User: This site on a HEPN domain-containing protein from Cyanophyceae mixes charged side chains with nonpolar ones on a largely helical surface. How can a minibinder cover it while compensating the polar groups that lose their water?

Target: MNDLSEARSLLNAANRDLRAMSGMTDSQVFADEIFGFHGQQTAEKALKAWISALGEVFPFTHDVAALLRIIEAKGYDVSSFWELAAFNDFAVRLRYAELENDVEPLDREQSIAMAQAIYQHVDNFISGQVSS

Starting binder: SEALEIARSLDYASEADKERWTELFIAAVRSGDEELARELIAVGLERGGSSLVSHAYDYIEARGLRRILRLFLRFLRDYHRAKRAQ

Folding the sequences together gives this model.
């Protein structure tokens, strides 16, 4: 039994984080960790919404990869969403000094596009469940 | 190249062959051959799909290869962006 009410509630919460990160394009004003936190929250909440819409119980985790695996196990192709696992870097309040050797600048437009893509995909999925 | 020929011959339903692909990708990144690494991504996604991606993520993460994991995810992003532009 799916839980479309819970799914919609989680997706609405994801949308608040998506709007927040979408307003944080200026890296001179907004630190990467604040921007990335909202990106991570968008991905986590959208994926939990998808899991709820499938009738599954999502774990209490911030691990985006773990959430993707649950959806994959239900037979869905999530290959285009695996890049969301990059937001896992913002799920932990650790210094990233060990990442210094190959740290790329955060591409905020691409990060927003990734977050928007998962949000839109899940919104379409939930809407399709209601229509069918 | 020989790595691409191997990748094209793999059985992507096989856990051992997913591991073999992942080792080819790691080797390409370590050798600095970004073009090969990206070509391996294209072959792997086309033949192995999501199952390969989740296996490769787990394999790389379990070994603490953080830089390679970031490049893996970045090359996946770039592949999918290129596919959408076609």
């Amino acid at each position: 039994m799916n839980d479309l009410s819970e799914a919609r509630s989680l997706l609405n919460a994801a949308n608040r984080d998506l709007r927040a990160m979408s307003g944080m394009t200026d890296s001179q004003v907004f630190a990467d960790e604040i921007f990335g936190f909202h990106g991570q929250q968008t991905a986590e909440k959208a994926l939990k919404a998808w899991i709820s819409a499938l009738g599954e119980v999502f774990p209490f985790t911030h691990d985006v990869a773990a959430l993707l695996r649950i959806i994959e196990a239900k037979g869905y192709d999530v290959s285009s969403f695996w890049e969301l696992a990059a937001f896992n870097d913002f799920a932990v309040r650790l210094r990233y000094a060990e990442l210094e050797n190959d740290v790329e600048p955060l591409d905020r437009e691409q990060s927003i596009a990734m977050a928007q893509a998962i949000y839109q995909h899940v919104d379409n999925f939930i809407s399709g469940q209601v229509s069918s | 190249s020989e790595a691409l020929e191997i990748a094209r011959s793999l059985d992507y339903a096989s856990e051992a062959d997913k591991e073999r692909w992942t080792e080819l990708f790691i080797a390409a990144v370590r050798s600095g051959d970004e073009e090969l690494a990206r070509e391996l991504i294209a072959v792997g996604l086309e033949r192995g799909g999501s199952s390969l991606v989740s296996h490769a993520y787990d394999y790389i993460e379990a070994r603490g290869l953080r830089r390679i994991l970031r490049l893996f995810l970045r090359f996946l992003r770039d592949y999918h962006r290129a596919k959408r532009a076609q």

Reply: It has to match both shape and chemistry. All structures and binding outcomes here come from computational prediction, not measurement. Initially, binder helix 4 sets Val53, Ser54 and Tyr57 against target Trp82, while helix 5 places Leu73 on target Ala85 and Ala86. Each design is compared with the template, the best binder so far, beginning with this one.

User: What happens with Y57D and R66N?

Reply: The pair is computed to be strongly unfavorable. Binder Tyr57 normally covers target Ala65, Trp82 and Ala85, while binder Arg66 has no steady partner. The mutant cannot be placed reliably. Putting a carboxylate beside that nonpolar patch is a plausible cause, though the mutations are not separated.

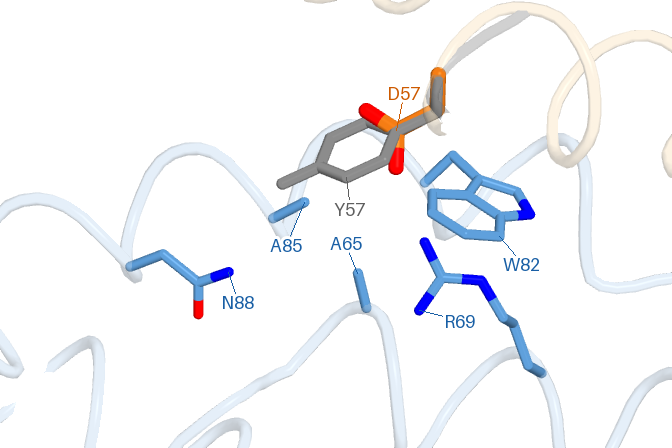
Y57D overlaid on the template's pose near target Ala65, Trp82 and Ala85, with the old side chain gray, the new one orange and target residues blue. Throughout, dashed lines are the polar contacts of just the one model drawn; the description keeps to bonds found in a majority of the models.

User: What about R66K with R77K?

Reply: This design is computed to be unfavorable. The template's Arg77 rests against target Glu83 and Gln110. Both lysines preserve the charge, so side-chain shape may matter, but there is no dependable pose to show how.

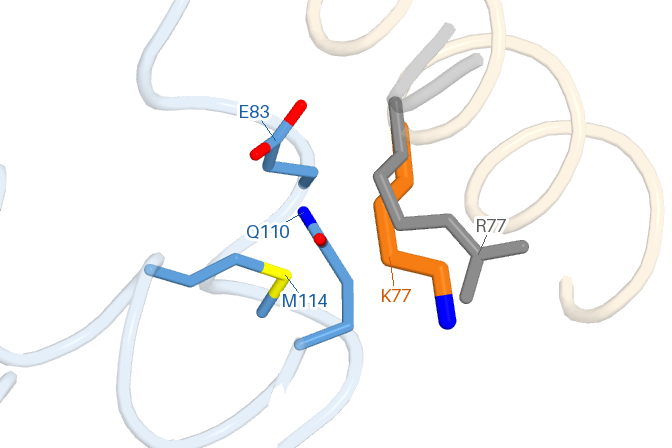
R77K beside target Glu83, Gln110 and Met114.

User: And R77M alone?

Reply: It is computed to be about neutral, so the template stays. Methionine keeps the packing on target Glu83 and Gln110, reaches Met114, and adds a backbone hydrogen bond to Gln110. Binder His80 gains a hydrogen bond to target Glu83 but leaves Ser79, and binder Arg74 loses its packing on target Glu104. Gains and losses may cancel.

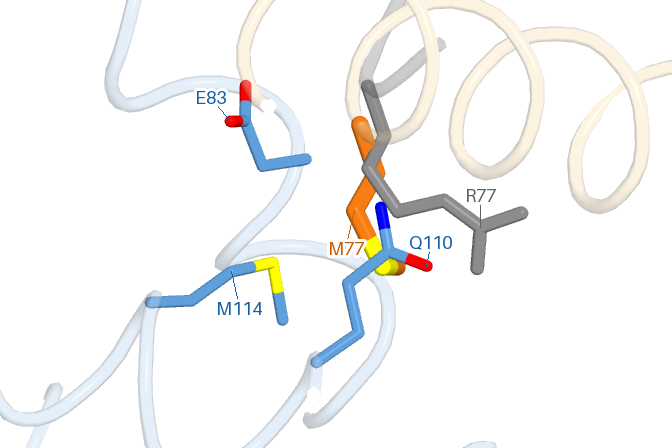
R77M with target Glu83, Gln110 and Met114.

User: How do R66L and L73V fare?

Reply: Together they are computed to be unfavorable. Valine is shorter than the binder's Leu73 and less suited to a helix, so it may cover target Ala85 and Ala86 poorly. The new pose is uncertain, however, and R66L could contribute.

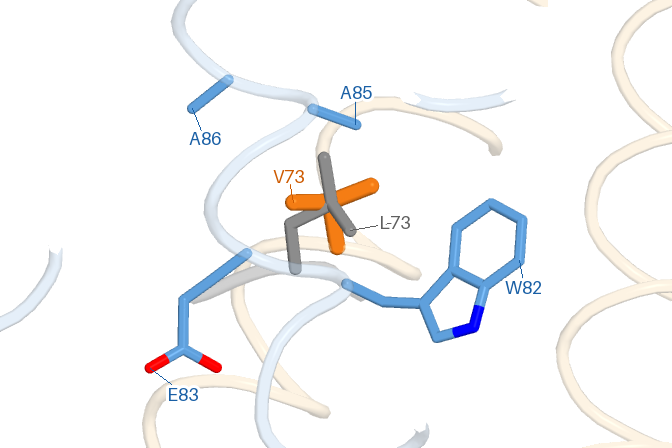
L73V near target Trp82, Ala85 and Ala86.

User: What do H80S and R81T do?

Reply: They are computed to be unfavorable as well. In the template, His80 lies against target Ser79 and Ser80, hydrogen bonding to the Ser79 backbone, and binder Arg81 meets target Gln110. No trustworthy arrangement emerges for the mutant; perhaps the smaller side chains leave this end of helix 5 unsupported.

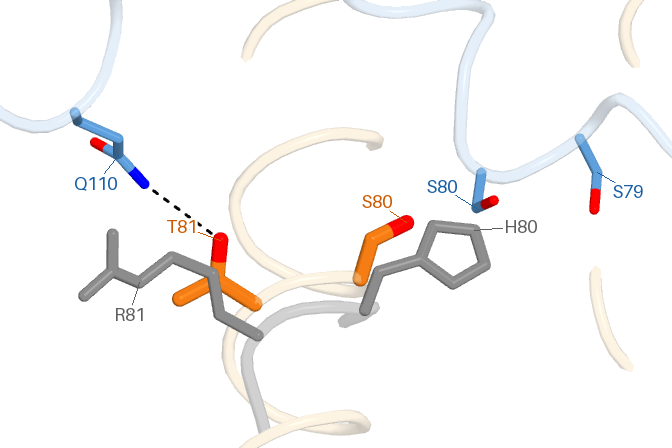
H80S and R81T beside target Ser79, Ser80 and Gln110.

User: Suppose V53L is combined with R77M?

Reply: That combination is computed to be strongly favorable and becomes the template. Binder Val53 touches only target Trp82, whereas the longer leucine also reaches Ser79. Binder Met77 again extends to target Met114. Elsewhere, binder Leu76 settles on target Trp82, and binder Ser50 hydrogen bonds to the backbone of target Val78. Since R77M alone is neutral, the leucine appears to make the difference, alone or in concert with methionine, probably by filling space around the tryptophan.

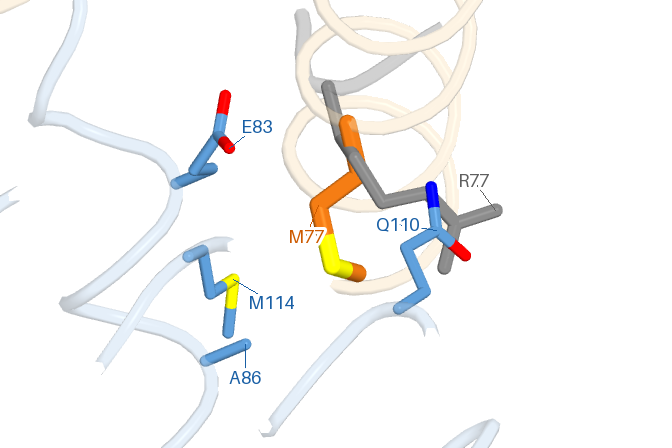
R77M among target Glu83, Ala86, Gln110 and Met114.

User: What about S54R and R81S?

Reply: These are computed to be favorable, and both carry forward. Binder Ser54 contacts target Trp82; arginine keeps that contact, lies along target Arg69 and forms a salt bridge with Glu72. Its long stem and charged tip seem suited to the border between aromatic and acidic surface. Binder Ser81 still meets target Gln110 but lacks the old arginine's salt bridge to Asp107. Neither mutation can be credited separately.

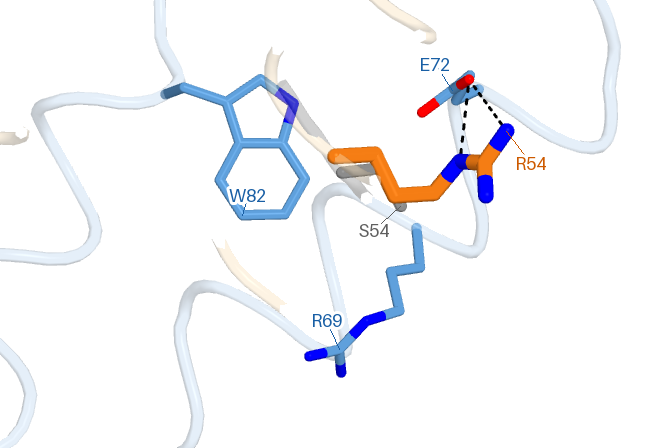
S54R beside target Arg69, Glu72 and Trp82.

User: How does L73T with S81G compare?

Reply: It is computed to be strongly unfavorable. Threonine still sits on target Ala85 and Ala86, but brings a hydroxyl where leucine offers only hydrocarbon. Glycine nearly loses serine's contact with target Gln110 and may loosen the helix. Either could outweigh the new polar contacts, such as a salt bridge from binder Arg74 to target Asp89.

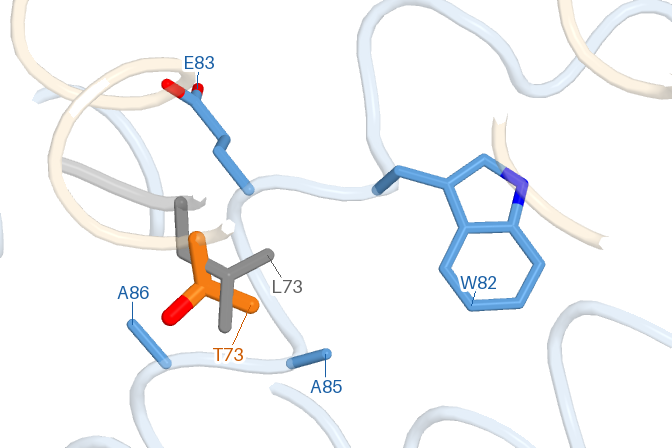
L73T near target Trp82, Ala85 and Ala86.

User: And R66K with L73I?

Reply: This pair, too, is computed to be strongly unfavorable. Isoleucine contacts target Glu83 and Ala86, giving up leucine's contact with Ala85. Binder Lys66 only grazes target Glu100, replacing an arginine with no steady partner in this template. Isoleucine branches nearer the backbone than leucine, which suggests that shape matters here as well as hydrophobicity.

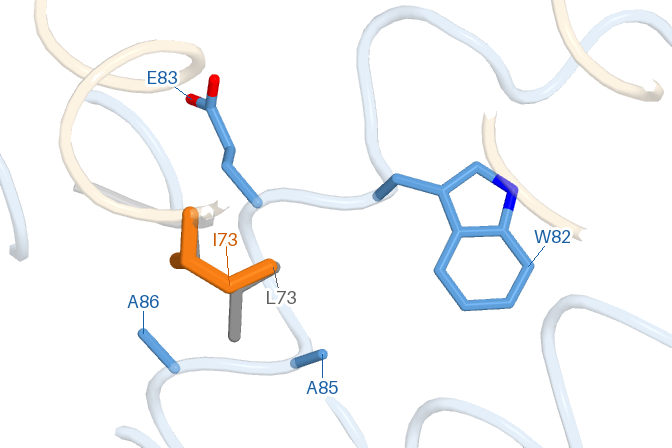
L73I beside target Glu83, Ala85 and Ala86.

User: What comes of Y57F and L73W?

Reply: The design is computed to be unfavorable by a wide margin. Phenylalanine lacks the hydroxyl of binder Tyr57, which in this template hydrogen bonds to target Asn88. Tryptophan may be too bulky for leucine's place over target Ala85 and Ala86. With no reliable pose, both explanations remain inferences.

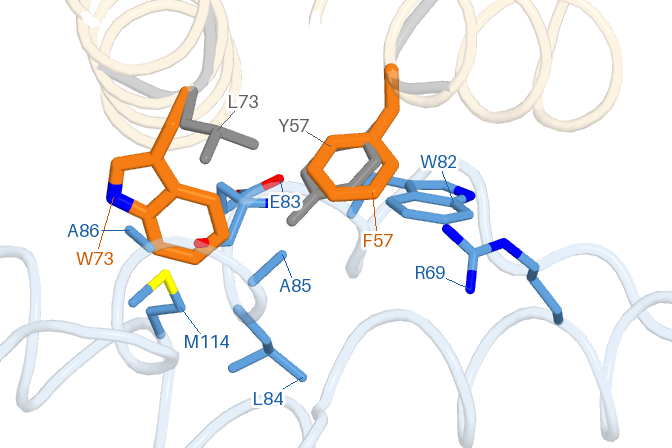
Y57F and L73W overlaid on the template's pose near target Arg69, Trp82, Ala85 and Ala86.

User: What if L73I comes with E61H?

Reply: The result is computed to be strongly unfavorable. Binder Glu61 forms a salt bridge with target Arg69, whereas histidine finds no lasting partner. Isoleucine again loses target Ala85 while keeping Ala86. The repeated loss casts suspicion on isoleucine, although the missing salt bridge may also cost something.

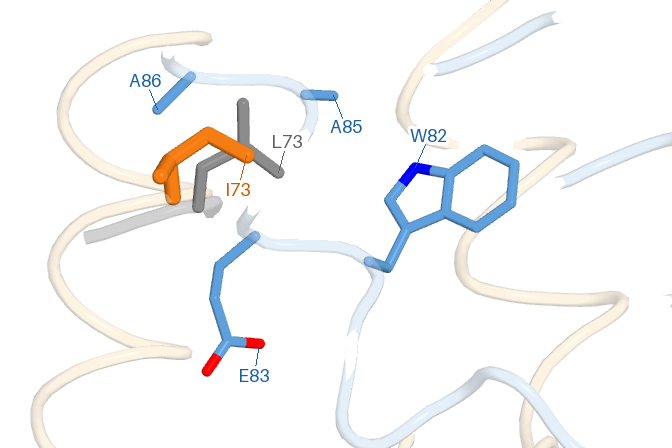
L73I with target Trp82, Ala85 and Ala86.

User: How about Y57D and M77L?

Reply: They are computed to be strongly unfavorable. The binder adopts a different pose: Asp57 pairs with target Arg95, away from tyrosine's patch around Trp82, and binder Leu77 lies on target Val92, Arg93 and Tyr96, away from methionine's partners Glu83, Gln110 and Met114. Losing the aromatic ring may remove an anchor for the original arrangement.

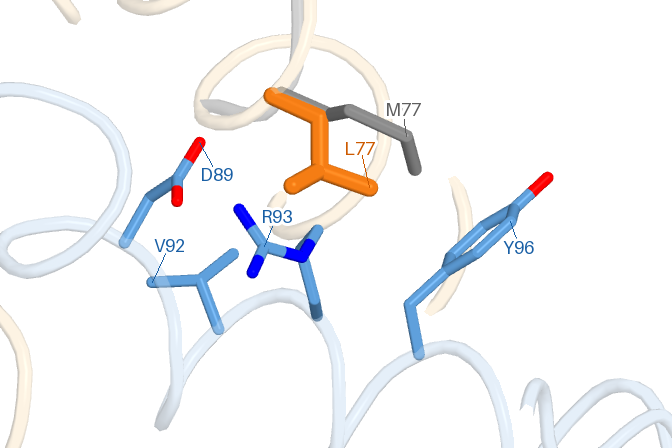
M77L near target Val92, Arg93 and Tyr96, with the template overlaid on the new pose.

User: What is the effect of R70F and H80E?

Reply: Their effect is computed to be strongly unfavorable. The template's Arg70 forms a salt bridge with target Asp102, and its His80 hydrogen bonds to target Glu83. Phenylalanine cannot make that bridge, and glutamate could repel Glu83, but the mutant's placement is too uncertain to confirm either cause.

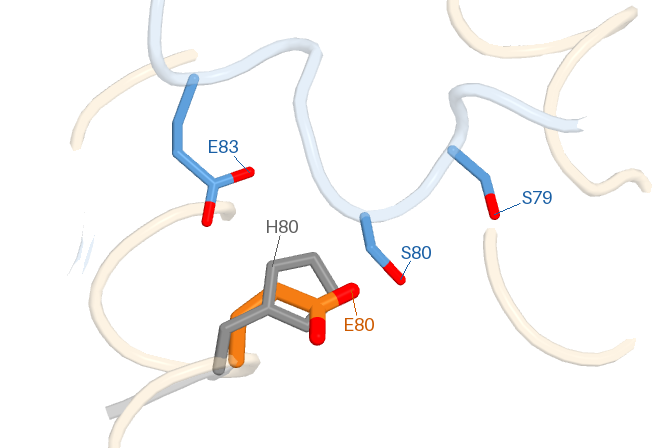
H80E overlaid on the template's pose beside target Ser79, Ser80 and Glu83.

User: And H80N alone?

Reply: This mutation is computed to be favorable and joins the template. Like histidine, asparagine packs against target Glu83 and hydrogen bonds to it, but it also bonds to the backbone of target Ser80. Its compact, neutral amide seems to fit these polar groups better. Binder Arg84 gains a salt bridge to target Glu83 and contact with Met114, while binder Met77 leaves Glu83 and regains its backbone hydrogen bond to target Gln110.

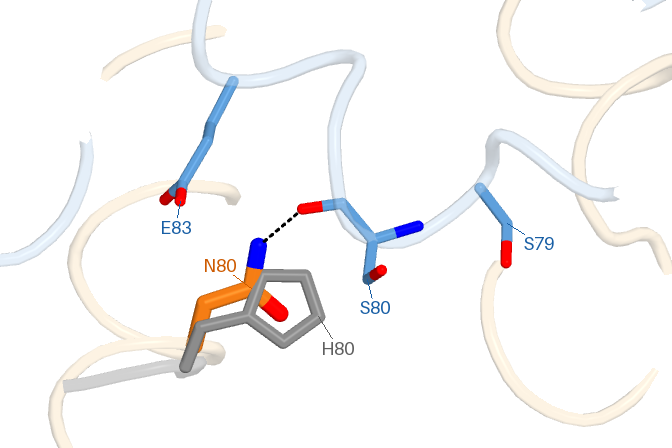
H80N beside target Ser79, Ser80 and Glu83.

User: What do L45V and R74K change?

Reply: The pair is computed to be roughly neutral and is not kept. Binder Leu45, in helix 3, touches target Ser79, a contact valine loses. Binder Arg74 only brushes target Glu104, whereas lysine hydrogen bonds to target Gln110. The changes may offset each other, or both may matter little.

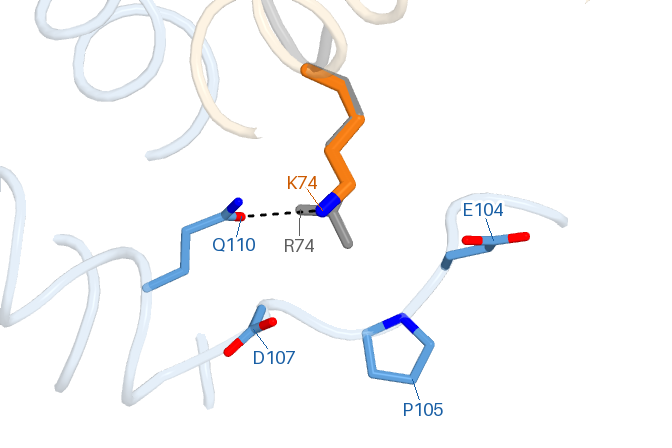
R74K near target Glu104, Asp107 and Gln110.

User: How do G49L and N80H fare?

Reply: This design is computed to be unfavorable. Binder Gly49, in a loop, skims target Ser79, and leucine there makes no steady contact. Histidine retains the hydrogen bond to target Glu83 but loses the one to the Ser80 backbone. That fits the earlier preference for asparagine, though the loop mutation may contribute, since binder Leu45 and Ser50 also lose interactions with target Ser79.

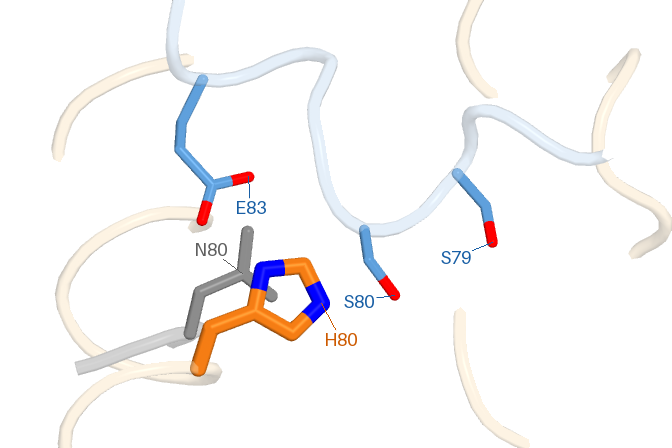
N80H with target Ser79, Ser80 and Glu83.

User: What about L53W with L73Y?

Reply: Together they are computed to be strongly unfavorable. Binder Leu53 fits against target Ser79 and Trp82, and binder Leu73 against target Ala85 and Ala86. Large rings may crowd these spaces, although no credible pose is available to show it.

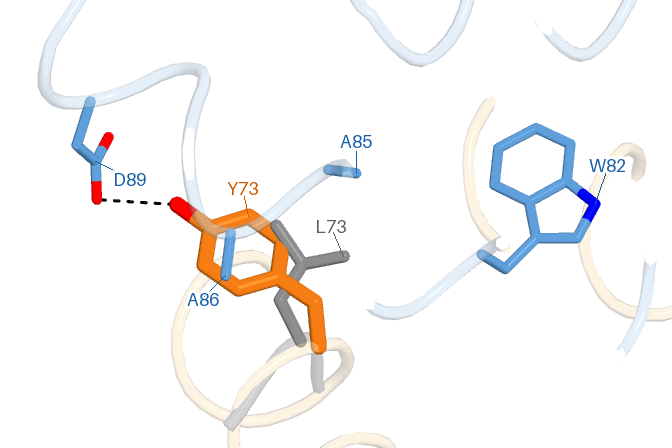
L73Y near target Trp82, Ala85, Ala86 and Asp89.

User: Which design is best overall?

Reply: The one carrying V53L, S54R, R77M, H80N and R81S. It is computed to be strongly favorable relative to the start, with a confidently predicted interface.

Final binder: SEALEIARSLDYASEADKERWTELFIAAVRSGDEELARELIAVGLERGGSSLLRHAYDYIEARGLRRILRLFLRFLMDYNSAKRAQ

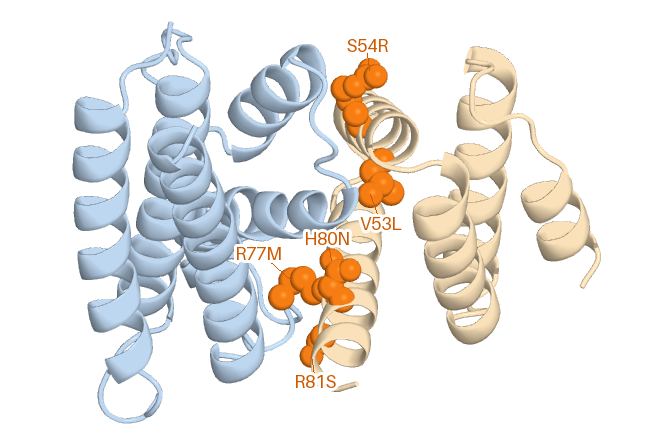
The whole final complex, with the target pale blue, the binder pale orange and side chains that differ from the start as orange spheres.

User: So what does this target want from a binder?

Reply: The predictions favor closely fitted nonpolar cover over target Trp82, Ala85 and Ala86, supplied by binder Leu53, Tyr57, Leu73 and Leu76. Leucine appears to suit position 53 better than valine. Every design replacing Tyr57 or Leu73 fares worse, though each also carries a second mutation.

Around that core, they favor polar partners: binder Arg54 for target Glu72, binder Asp58 for target Arg69, and binder Asn80 for target Glu83 and the Ser80 backbone. Only the asparagine's benefit is isolated. Binder Ser50 hydrogen bonds to the target backbone at Val78 and Ser79, and binder Met77 reaches target Met114, though that methionine is neutral by itself.

The predictions argue against an acid at binder position 57 or 80, bulky rings at 53 or 73, and side chains at 73 that are polar or branch close to the backbone.